# Minibinder substitutions against an Aeromonas nuclease superfamily protein

The target was a PD-(D/E)XK nuclease superfamily protein from Aeromonas, possibly a single domain of it.

Target sequence: MYGLKAISAFVINHPIYGLTRIEPHQQQVSGSVDRKFPFFLQSAYKAPEPNVIILIEGQGHKKAAFEWLKTESAKCTTKNIKCFDLADFTLWI

Starting binder: MEHITREDLKRLSPRDRELFMEVIMGMPKNADDPDEYAEALRRLRRILVKRVKNVPDEEKEALVEAFRKLDPELADFVKEVFAELRAQ

Modelled complex:
């Protein structure tokens, strides 16, 4: 049996944007992870990296929750936190 | 912490990058929970089986090497699944 790690995030040393933690989350049904958005934001605050991308993959028709997360992420003054979908992340690379 | 470079990701085609991300999102949240771990392995295998035909043989090495940057055991798992599916 393989000894896989519990990997829920990874770090990119981006030549333009610097050391950035990517925290991907997948919605399997509409809005399934929306309740966890405050926890994702709390995790991003605690992360050691100066830049964090909270990556939400999958279709959520709860646009207000996604916009809330974007707005709250932008309020952080101690580090750069962004909320991306996969298209945003593809452009960011 | 597991580090990967932008260049490692850029070596992957856009479709292979999507597969890379899907695998990462399917990793176990708690590797010490045997039920969660077993379910994660089944989930990862399902993802790979579904996508393997869309990964040209010449691109498989770069994908495995990107996984190796994060977890050598994950890279070995992916490599073995690719080999198993090729034998079918």

All structures and binding changes described here were computed, not observed in experiments.

## Arg6→Glu and Leu70→Tyr

Binder Arg6 lay against the target's His14, Pro15 and Ile93, hydrogen-bonding to the Ile93 backbone, while Leu70 only grazed target Lys5, Ile7 and Phe10. The variant came out level with the starting design in the prediction, so the start remained the running best. Tyr70 met Phe10 and hydrogen-bonded to Lys5 and Ser8, but Glu6 kept only Pro15. Gain and loss may have cancelled.

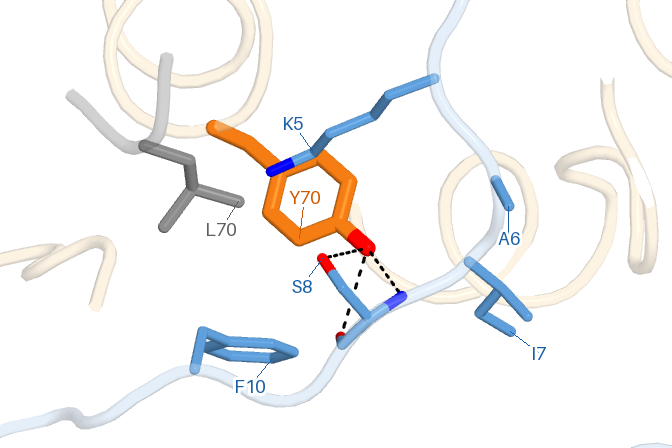
Leu70→Tyr near target Lys5, Ser8 and Phe10, with the old side chain gray, the new one orange and target residues blue. Only one of the repeated predictions is pictured each time, with dashes for its possible hydrogen bonds; some don't hold up in repeat predictions, and the text doesn't count them.

## Glu2→Pro

Near the binder's N-terminus, Glu2 formed a salt bridge with target Lys5 and a backbone hydrogen bond with Val11. The substitution came out ahead in the prediction and was carried forward. Pro2 kept the backbone bond and traded the salt bridge for nonpolar contact with target Ile7 and Phe10. Its ring probably suited that patch and may have stiffened the segment pairing with the target's strand.

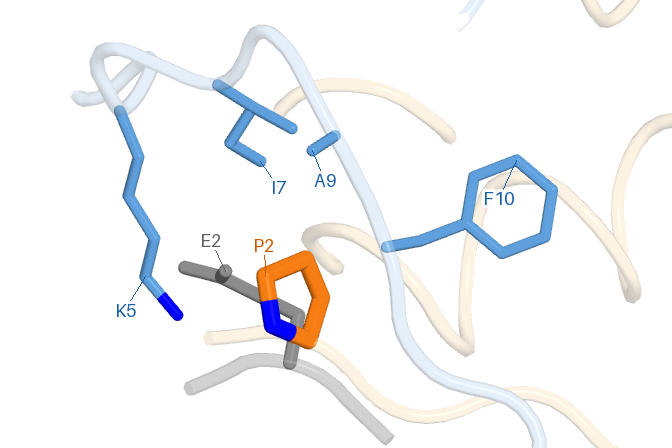
Glu2→Pro with target Lys5, Ile7 and Phe10.

## Ile24→Leu and Pro28→Gly

Ile24, in the binder's second helix, rested on target Phe10, and Pro28 in the following loop skimmed target residues Leu4 to Ile7. In the prediction this pair came out behind the running best. Leu24 still reached Phe10, and Gly28 made only glancing contact. Glycine may have loosened the loop, though neither substitution was tested alone.

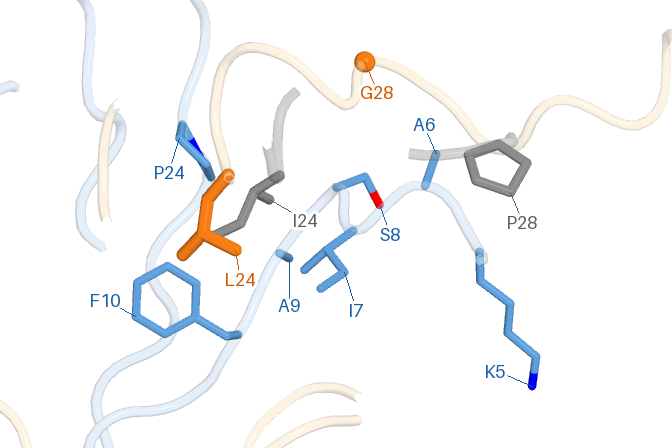
Ile24→Leu and Pro28→Gly with target residues Lys5 to Phe10 and Pro24.

## Tyr37→Gln

From the binder's third helix, Tyr37 touched target Tyr2 and Leu4 and hydrogen-bonded to the backbone of Tyr2, Gly3 and Leu4. Glutamine came out far ahead in the prediction, making this the running best. Gln37 lay against Gly3 and Leu4, with its hydrogen bonding reduced to the Leu4 backbone. The contacts do not readily explain the gain, though a slimmer polar side chain may have let the target's N-terminal loop settle better.

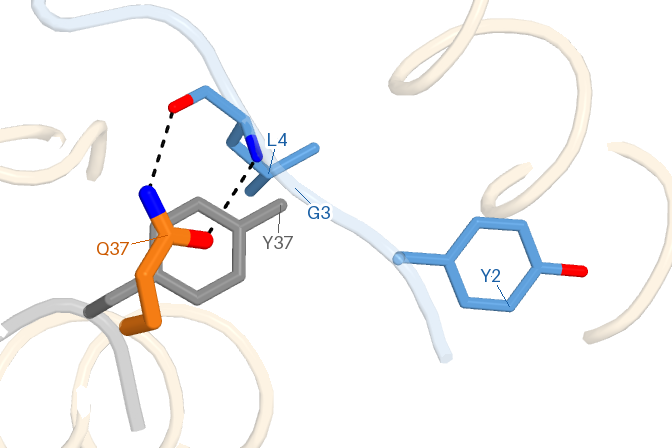
Tyr37→Gln with target Tyr2, Gly3 and Leu4.

## Ala31→Val

Ala31 sat in a binder loop against target Lys5. With valine there, the design came out far behind in the prediction. No reliable bound arrangement emerged, so its contacts are unknown. A branched side chain may have crowded the site or strained the loop.

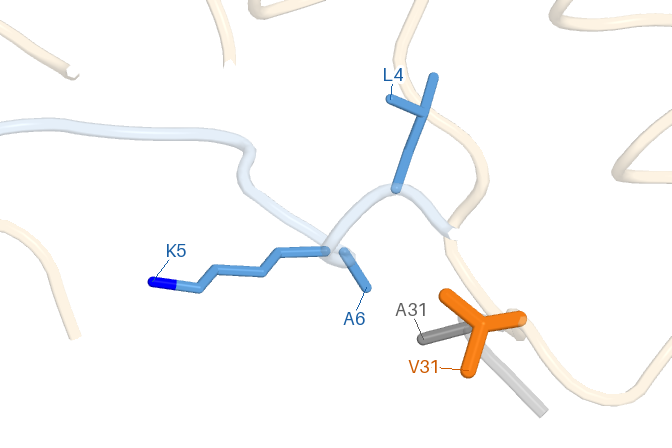
Ala31→Val, laid onto the earlier design's pose, with target Leu4, Lys5 and Ala6.

## Asp71→Trp

The binder's loop residue Asp71 touched target Lys5 and hydrogen-bonded to its backbone. The prediction put the tryptophan variant behind. Trp71 lay on target Ile7 and Phe10 instead, and binder Pro2 lost Ile7. The added nonpolar contact apparently did not make up for the lost polar anchor.

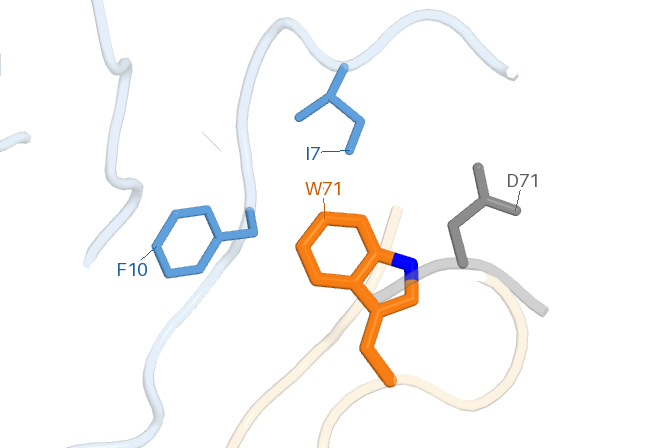
Asp71→Trp with target Ile7 and Phe10, the old binder laid onto the new pose.

## Glu22→Tyr

Glu22, in the binder's second helix, sat close to the like-charged target Glu57. This variant came out behind in the prediction. Tyr22 hydrogen-bonded to Glu57 and touched target Gln26 and Leu86, which looked favorable locally. However, binder Leu9 lost target Ile12 and Phe89, so the ring may have disturbed packing elsewhere.

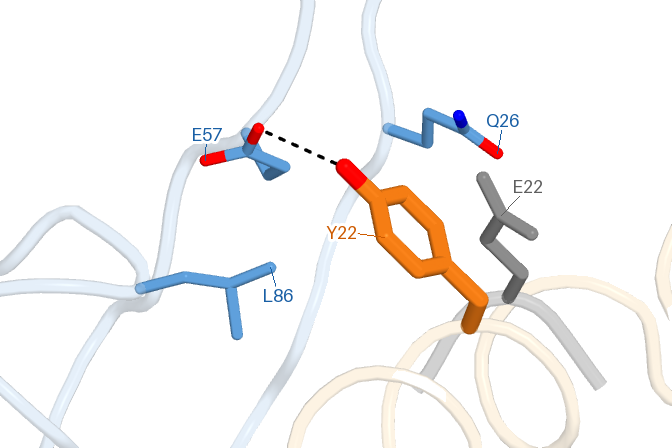
Glu22→Tyr with target Gln26, Glu57 and Leu86.

## Pro28→Tyr and Asp71→Glu

Binder Pro28 rested on target Leu4 and Lys5, and Asp71 held the Lys5 backbone. Together the substitutions came out far behind in the prediction. The complex could not be modelled with confidence. Both enlarged side chains beside the same target loop, and either could have disrupted the fit.

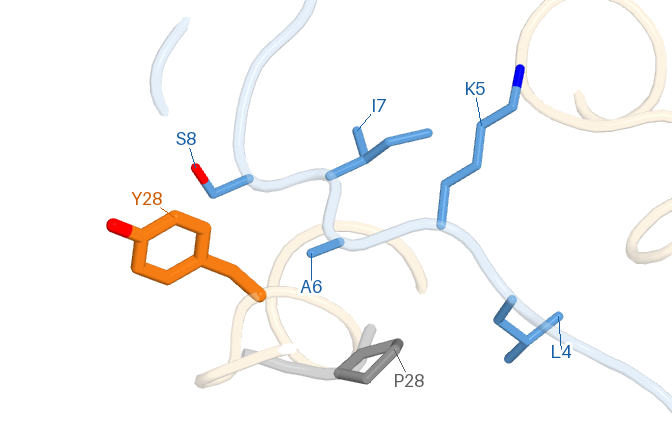
Pro28→Tyr, laid onto the earlier design's pose, with target residues Leu4 to Ser8.

## Leu9→Ile and Met25→Arg

Leu9, in the binder's first helix, contacted target Phe10, Ile12, Phe89 and Ile93, while Met25 lay across target Pro24, His25, Gln26 and Glu57. The predicted result left the variant far behind. It had no dependable docked structure. Reshaping a side chain in a hydrophobic cluster or replacing methionine with a charged residue could each have been responsible.

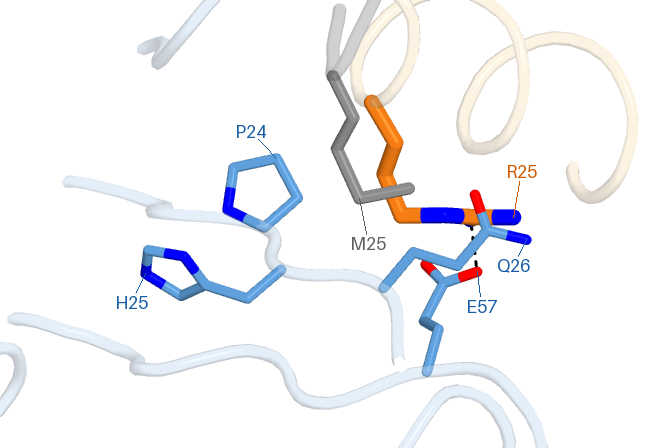
Met25→Arg with target Pro24, His25, Gln26 and Glu57.

## Ala31→Ile and Leu44→Met

Binder Ala31 touched target Lys5, and Leu44, in the third helix, only just reached target Leu4. This combination came out far behind in the prediction. Ile31 kept Lys5 and Met44 settled against Leu4, but binder Pro2 lost its backbone bond to target Val11. The result fitted a poor tolerance for branching at position 31, although Met44 may have contributed.

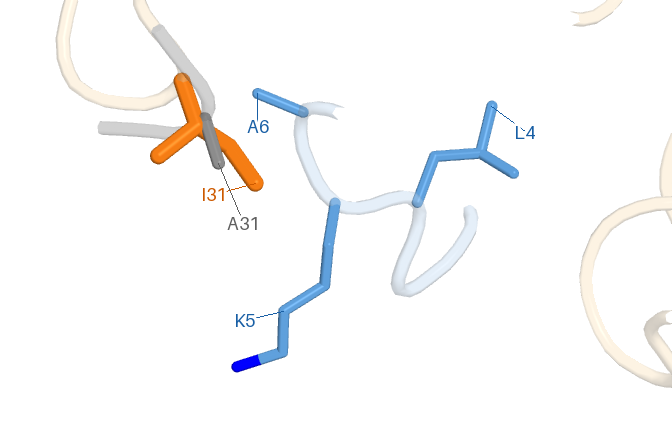
Ala31→Ile with target Leu4, Lys5 and Ala6, the old binder laid onto the new pose.

## His3→Tyr

His3, in the binder's N-terminal segment, lay against target Val11. Tyrosine came out about even in the prediction and was not kept. It made the same contact, suggesting that either ring served here.

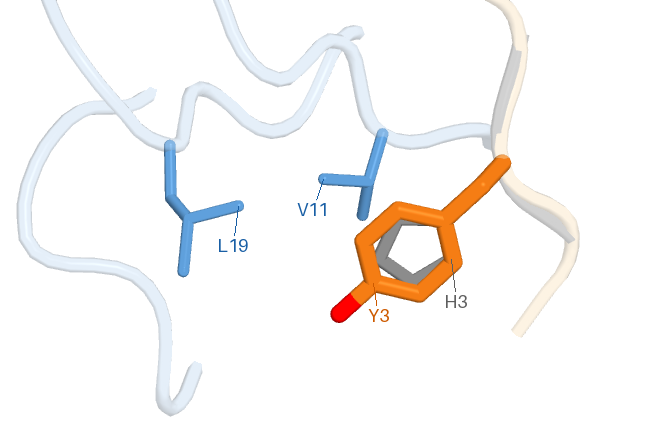
His3→Tyr with target Val11 and Leu19.

## Ile24→Val

Binder Ile24 contacted target Ser8, Phe10 and Pro24. The variant came out neither ahead nor behind in the prediction, leaving the running best unchanged. Val24 gave up Ser8 but retained Phe10 and Pro24, which were probably the more useful contacts.

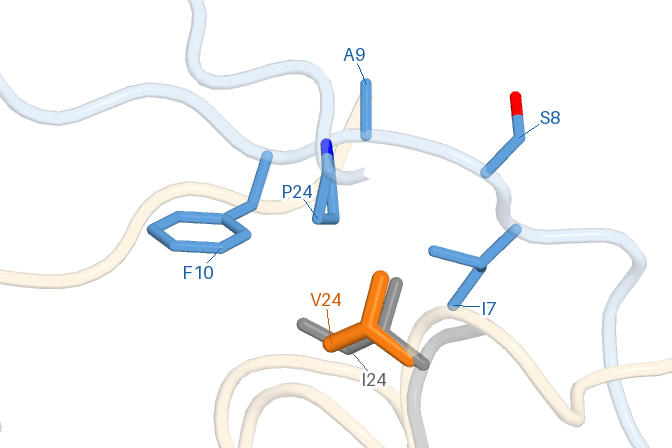
Ile24→Val with target residues Ile7 to Phe10 and Pro24.

## Glu80→Met

In the binder's fifth helix, Glu80 touched and hydrogen-bonded to target Tyr2. Methionine came out far behind in the prediction. It kept the contact without the hydrogen bond, and binder Pro2 and Ile4 lost their backbone bonds to target Val11. The carboxylate may have helped position the binder as a whole.

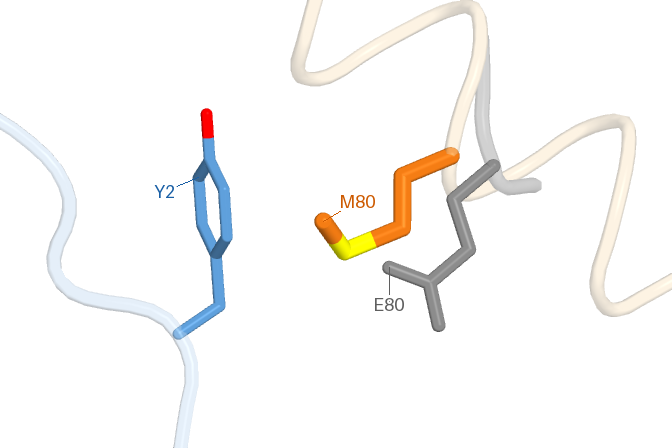
Glu80→Met with target Tyr2, the old binder laid onto the new pose.

## Ala31→Phe

This variant put an aromatic ring on binder residue 31, where alanine touched target Lys5. In the prediction it came out behind. Phe31 reached both Lys5 and Leu4, while contacts shifted around the binder's N-terminus and first helix. Alanine seemed to fit best, but size alone was not the explanation, since valine had cost more.

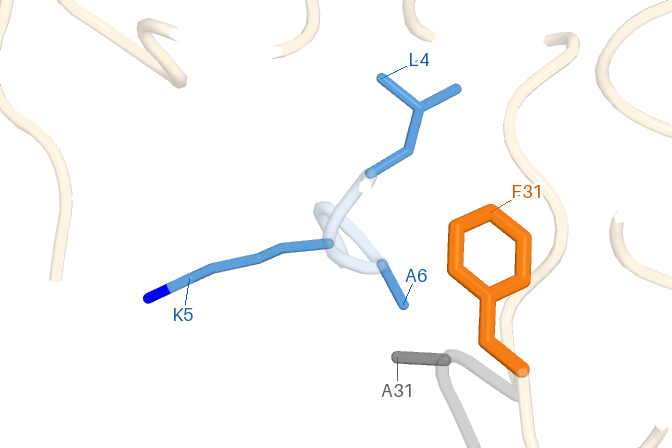
Ala31→Phe with target Leu4, Lys5 and Ala6, the old binder laid onto the new pose.

## Phe77→Tyr

Phe77, in the binder's fifth helix, rested against target Tyr2. Adding a hydroxyl left the design behind in the prediction. Tyr77 kept that contact but gained no hydrogen bond to the target, so the polar group may have been a burden without a partner.

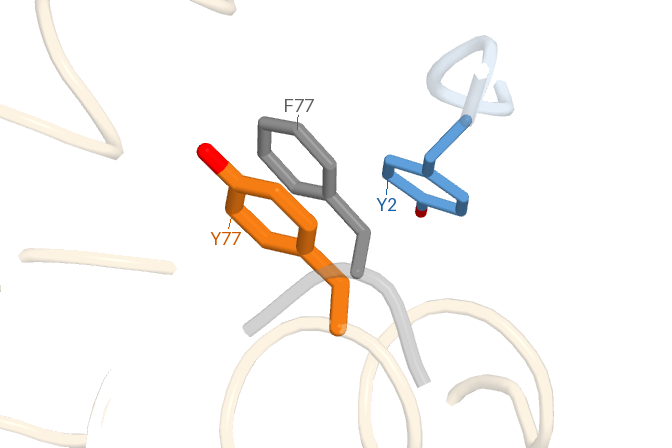
Phe77→Tyr with target Tyr2.

## Arg6→Met and Arg17→Lys

Both binder arginines touched the target's C-terminal Ile93, and Arg6 also met Pro15 and hydrogen-bonded to the Ile93 backbone. The pair came out far behind in the prediction. Lys17 kept Ile93, and Met6 spread over target Ile12, His14, Pro15 and Ile93 without the hydrogen bond. That loss is an incomplete explanation, because the earlier Glu6 variant also lacked the bond yet stayed level.

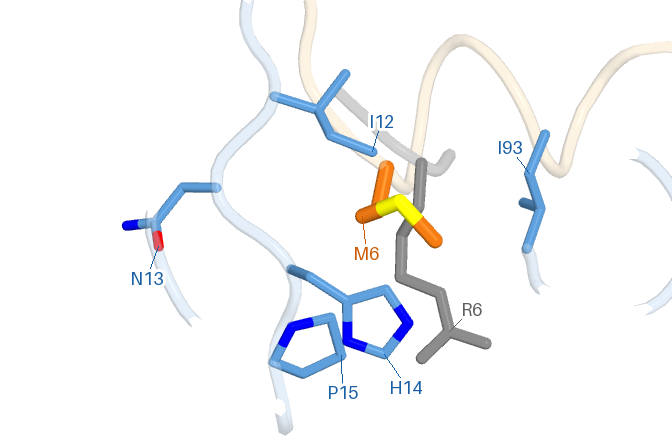
Arg6→Met with target residues Ile12 to Pro15 and Ile93.

## Pro2→Phe and Met27→Glu

Binder Pro2 lay on target Ile7 and Phe10 and shared a backbone bond with Val11, while Met27 touched target Leu4 and Ile7. The prediction placed this variant far behind. It yielded no trustworthy model of the complex. Losing proline's rigidity or putting a charge among nonpolar residues might account for this, but their effects could not be separated.

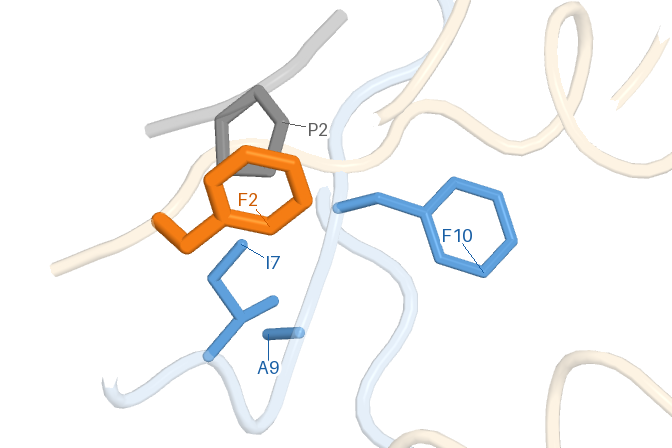
Pro2→Phe, laid onto the earlier design's pose, with target Ile7, Ala9 and Phe10.

## Ile4→Val and Met25→Leu

Binder Ile4 touched target Phe10 and shared a backbone hydrogen bond with Val11, and Met25 spanned target Pro24, His25, Gln26 and Glu57. These substitutions came out ahead in the prediction, and both entered the running best. Val4 preserved the old contacts, and Leu25 kept all but Glu57. More compact hydrophobic side chains may have fitted better, though neither can be credited alone.

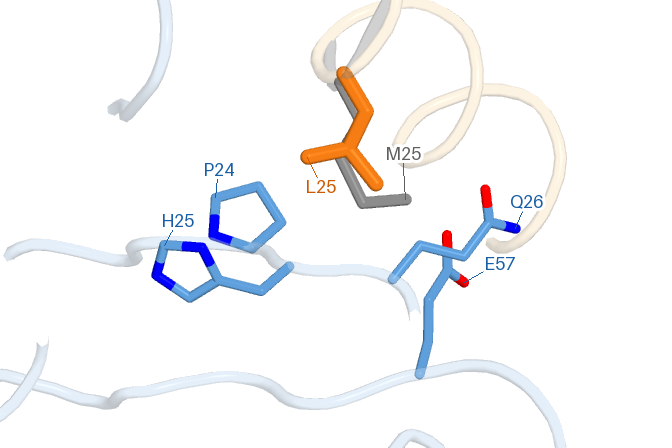
Met25→Leu with target Pro24, His25, Gln26 and Glu57.

## Arg6→Trp

Binder Arg6 touched target Pro15 and Ile93 and hydrogen-bonded to the Ile93 backbone. With tryptophan, the design came out behind in the prediction. Trp6 made these same interactions and added target His14, but binder Leu9 lost target Phe10 and Phe89. The bulky ring may have nudged the first helix away from that cluster.

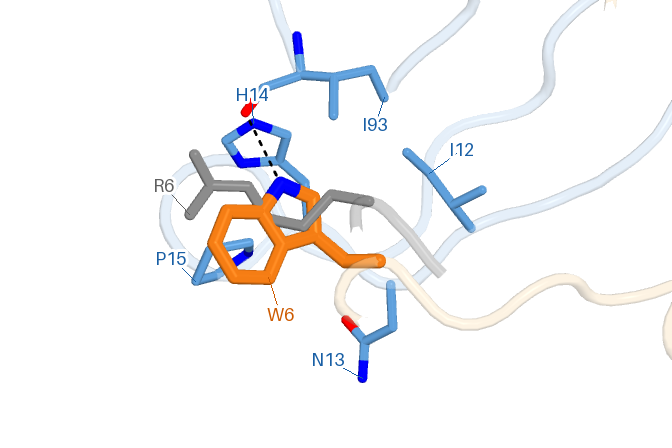
Arg6→Trp with target residues Ile12 to Pro15 and Ile93.

## The resulting design

The best design overall carried Glu2→Pro, Ile4→Val, Met25→Leu and Tyr37→Gln. It came out far ahead of the start in the prediction, with a confidently modelled interface.

Final binder: MPHVTREDLKRLSPRDRELFMEVILGMPKNADDPDEQAEALRRLRRILVKRVKNVPDEEKEALVEAFRKLDPELADFVKEVFAELRAQ

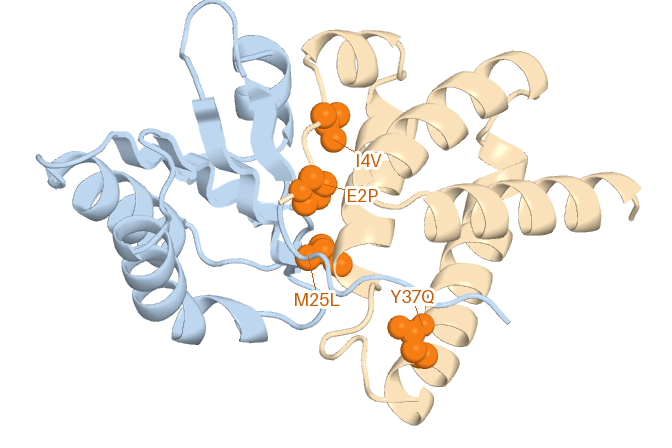
The whole final complex, with the target pale blue, the binder pale orange and side chains that differ from the start as orange spheres.

## What the predictions favor against this target

The predictions favored backbone pairing of binder residues 2 and 4 with target Val11, with proline at position 2 resting on Ile7 and Phe10. Nonpolar binder side chains surrounded Phe10, among them Val4, Leu9, Phe20, Met21 and either isoleucine or valine at 24. Leucine at 25, introduced together with Val4, covered target Pro24 to Gln26, and binder Arg6 and Arg17 met target Ile93.

Along the target's N-terminal loop, the preferred binder residues were Gln37 and Asp71 for hydrogen bonds to the Leu4 and Lys5 backbone, a small Ala31 beside Lys5, and Phe77 with a hydrogen-bonding Glu80 against Tyr2.

The predictions argued against enlarging binder residue 31, removing the polar groups at 71 or 80, adding a hydroxyl at 77, and placing large rings at 6, 22 or 71. Those rings gained local contacts while others were lost elsewhere, so a substitution is best judged across the whole interface.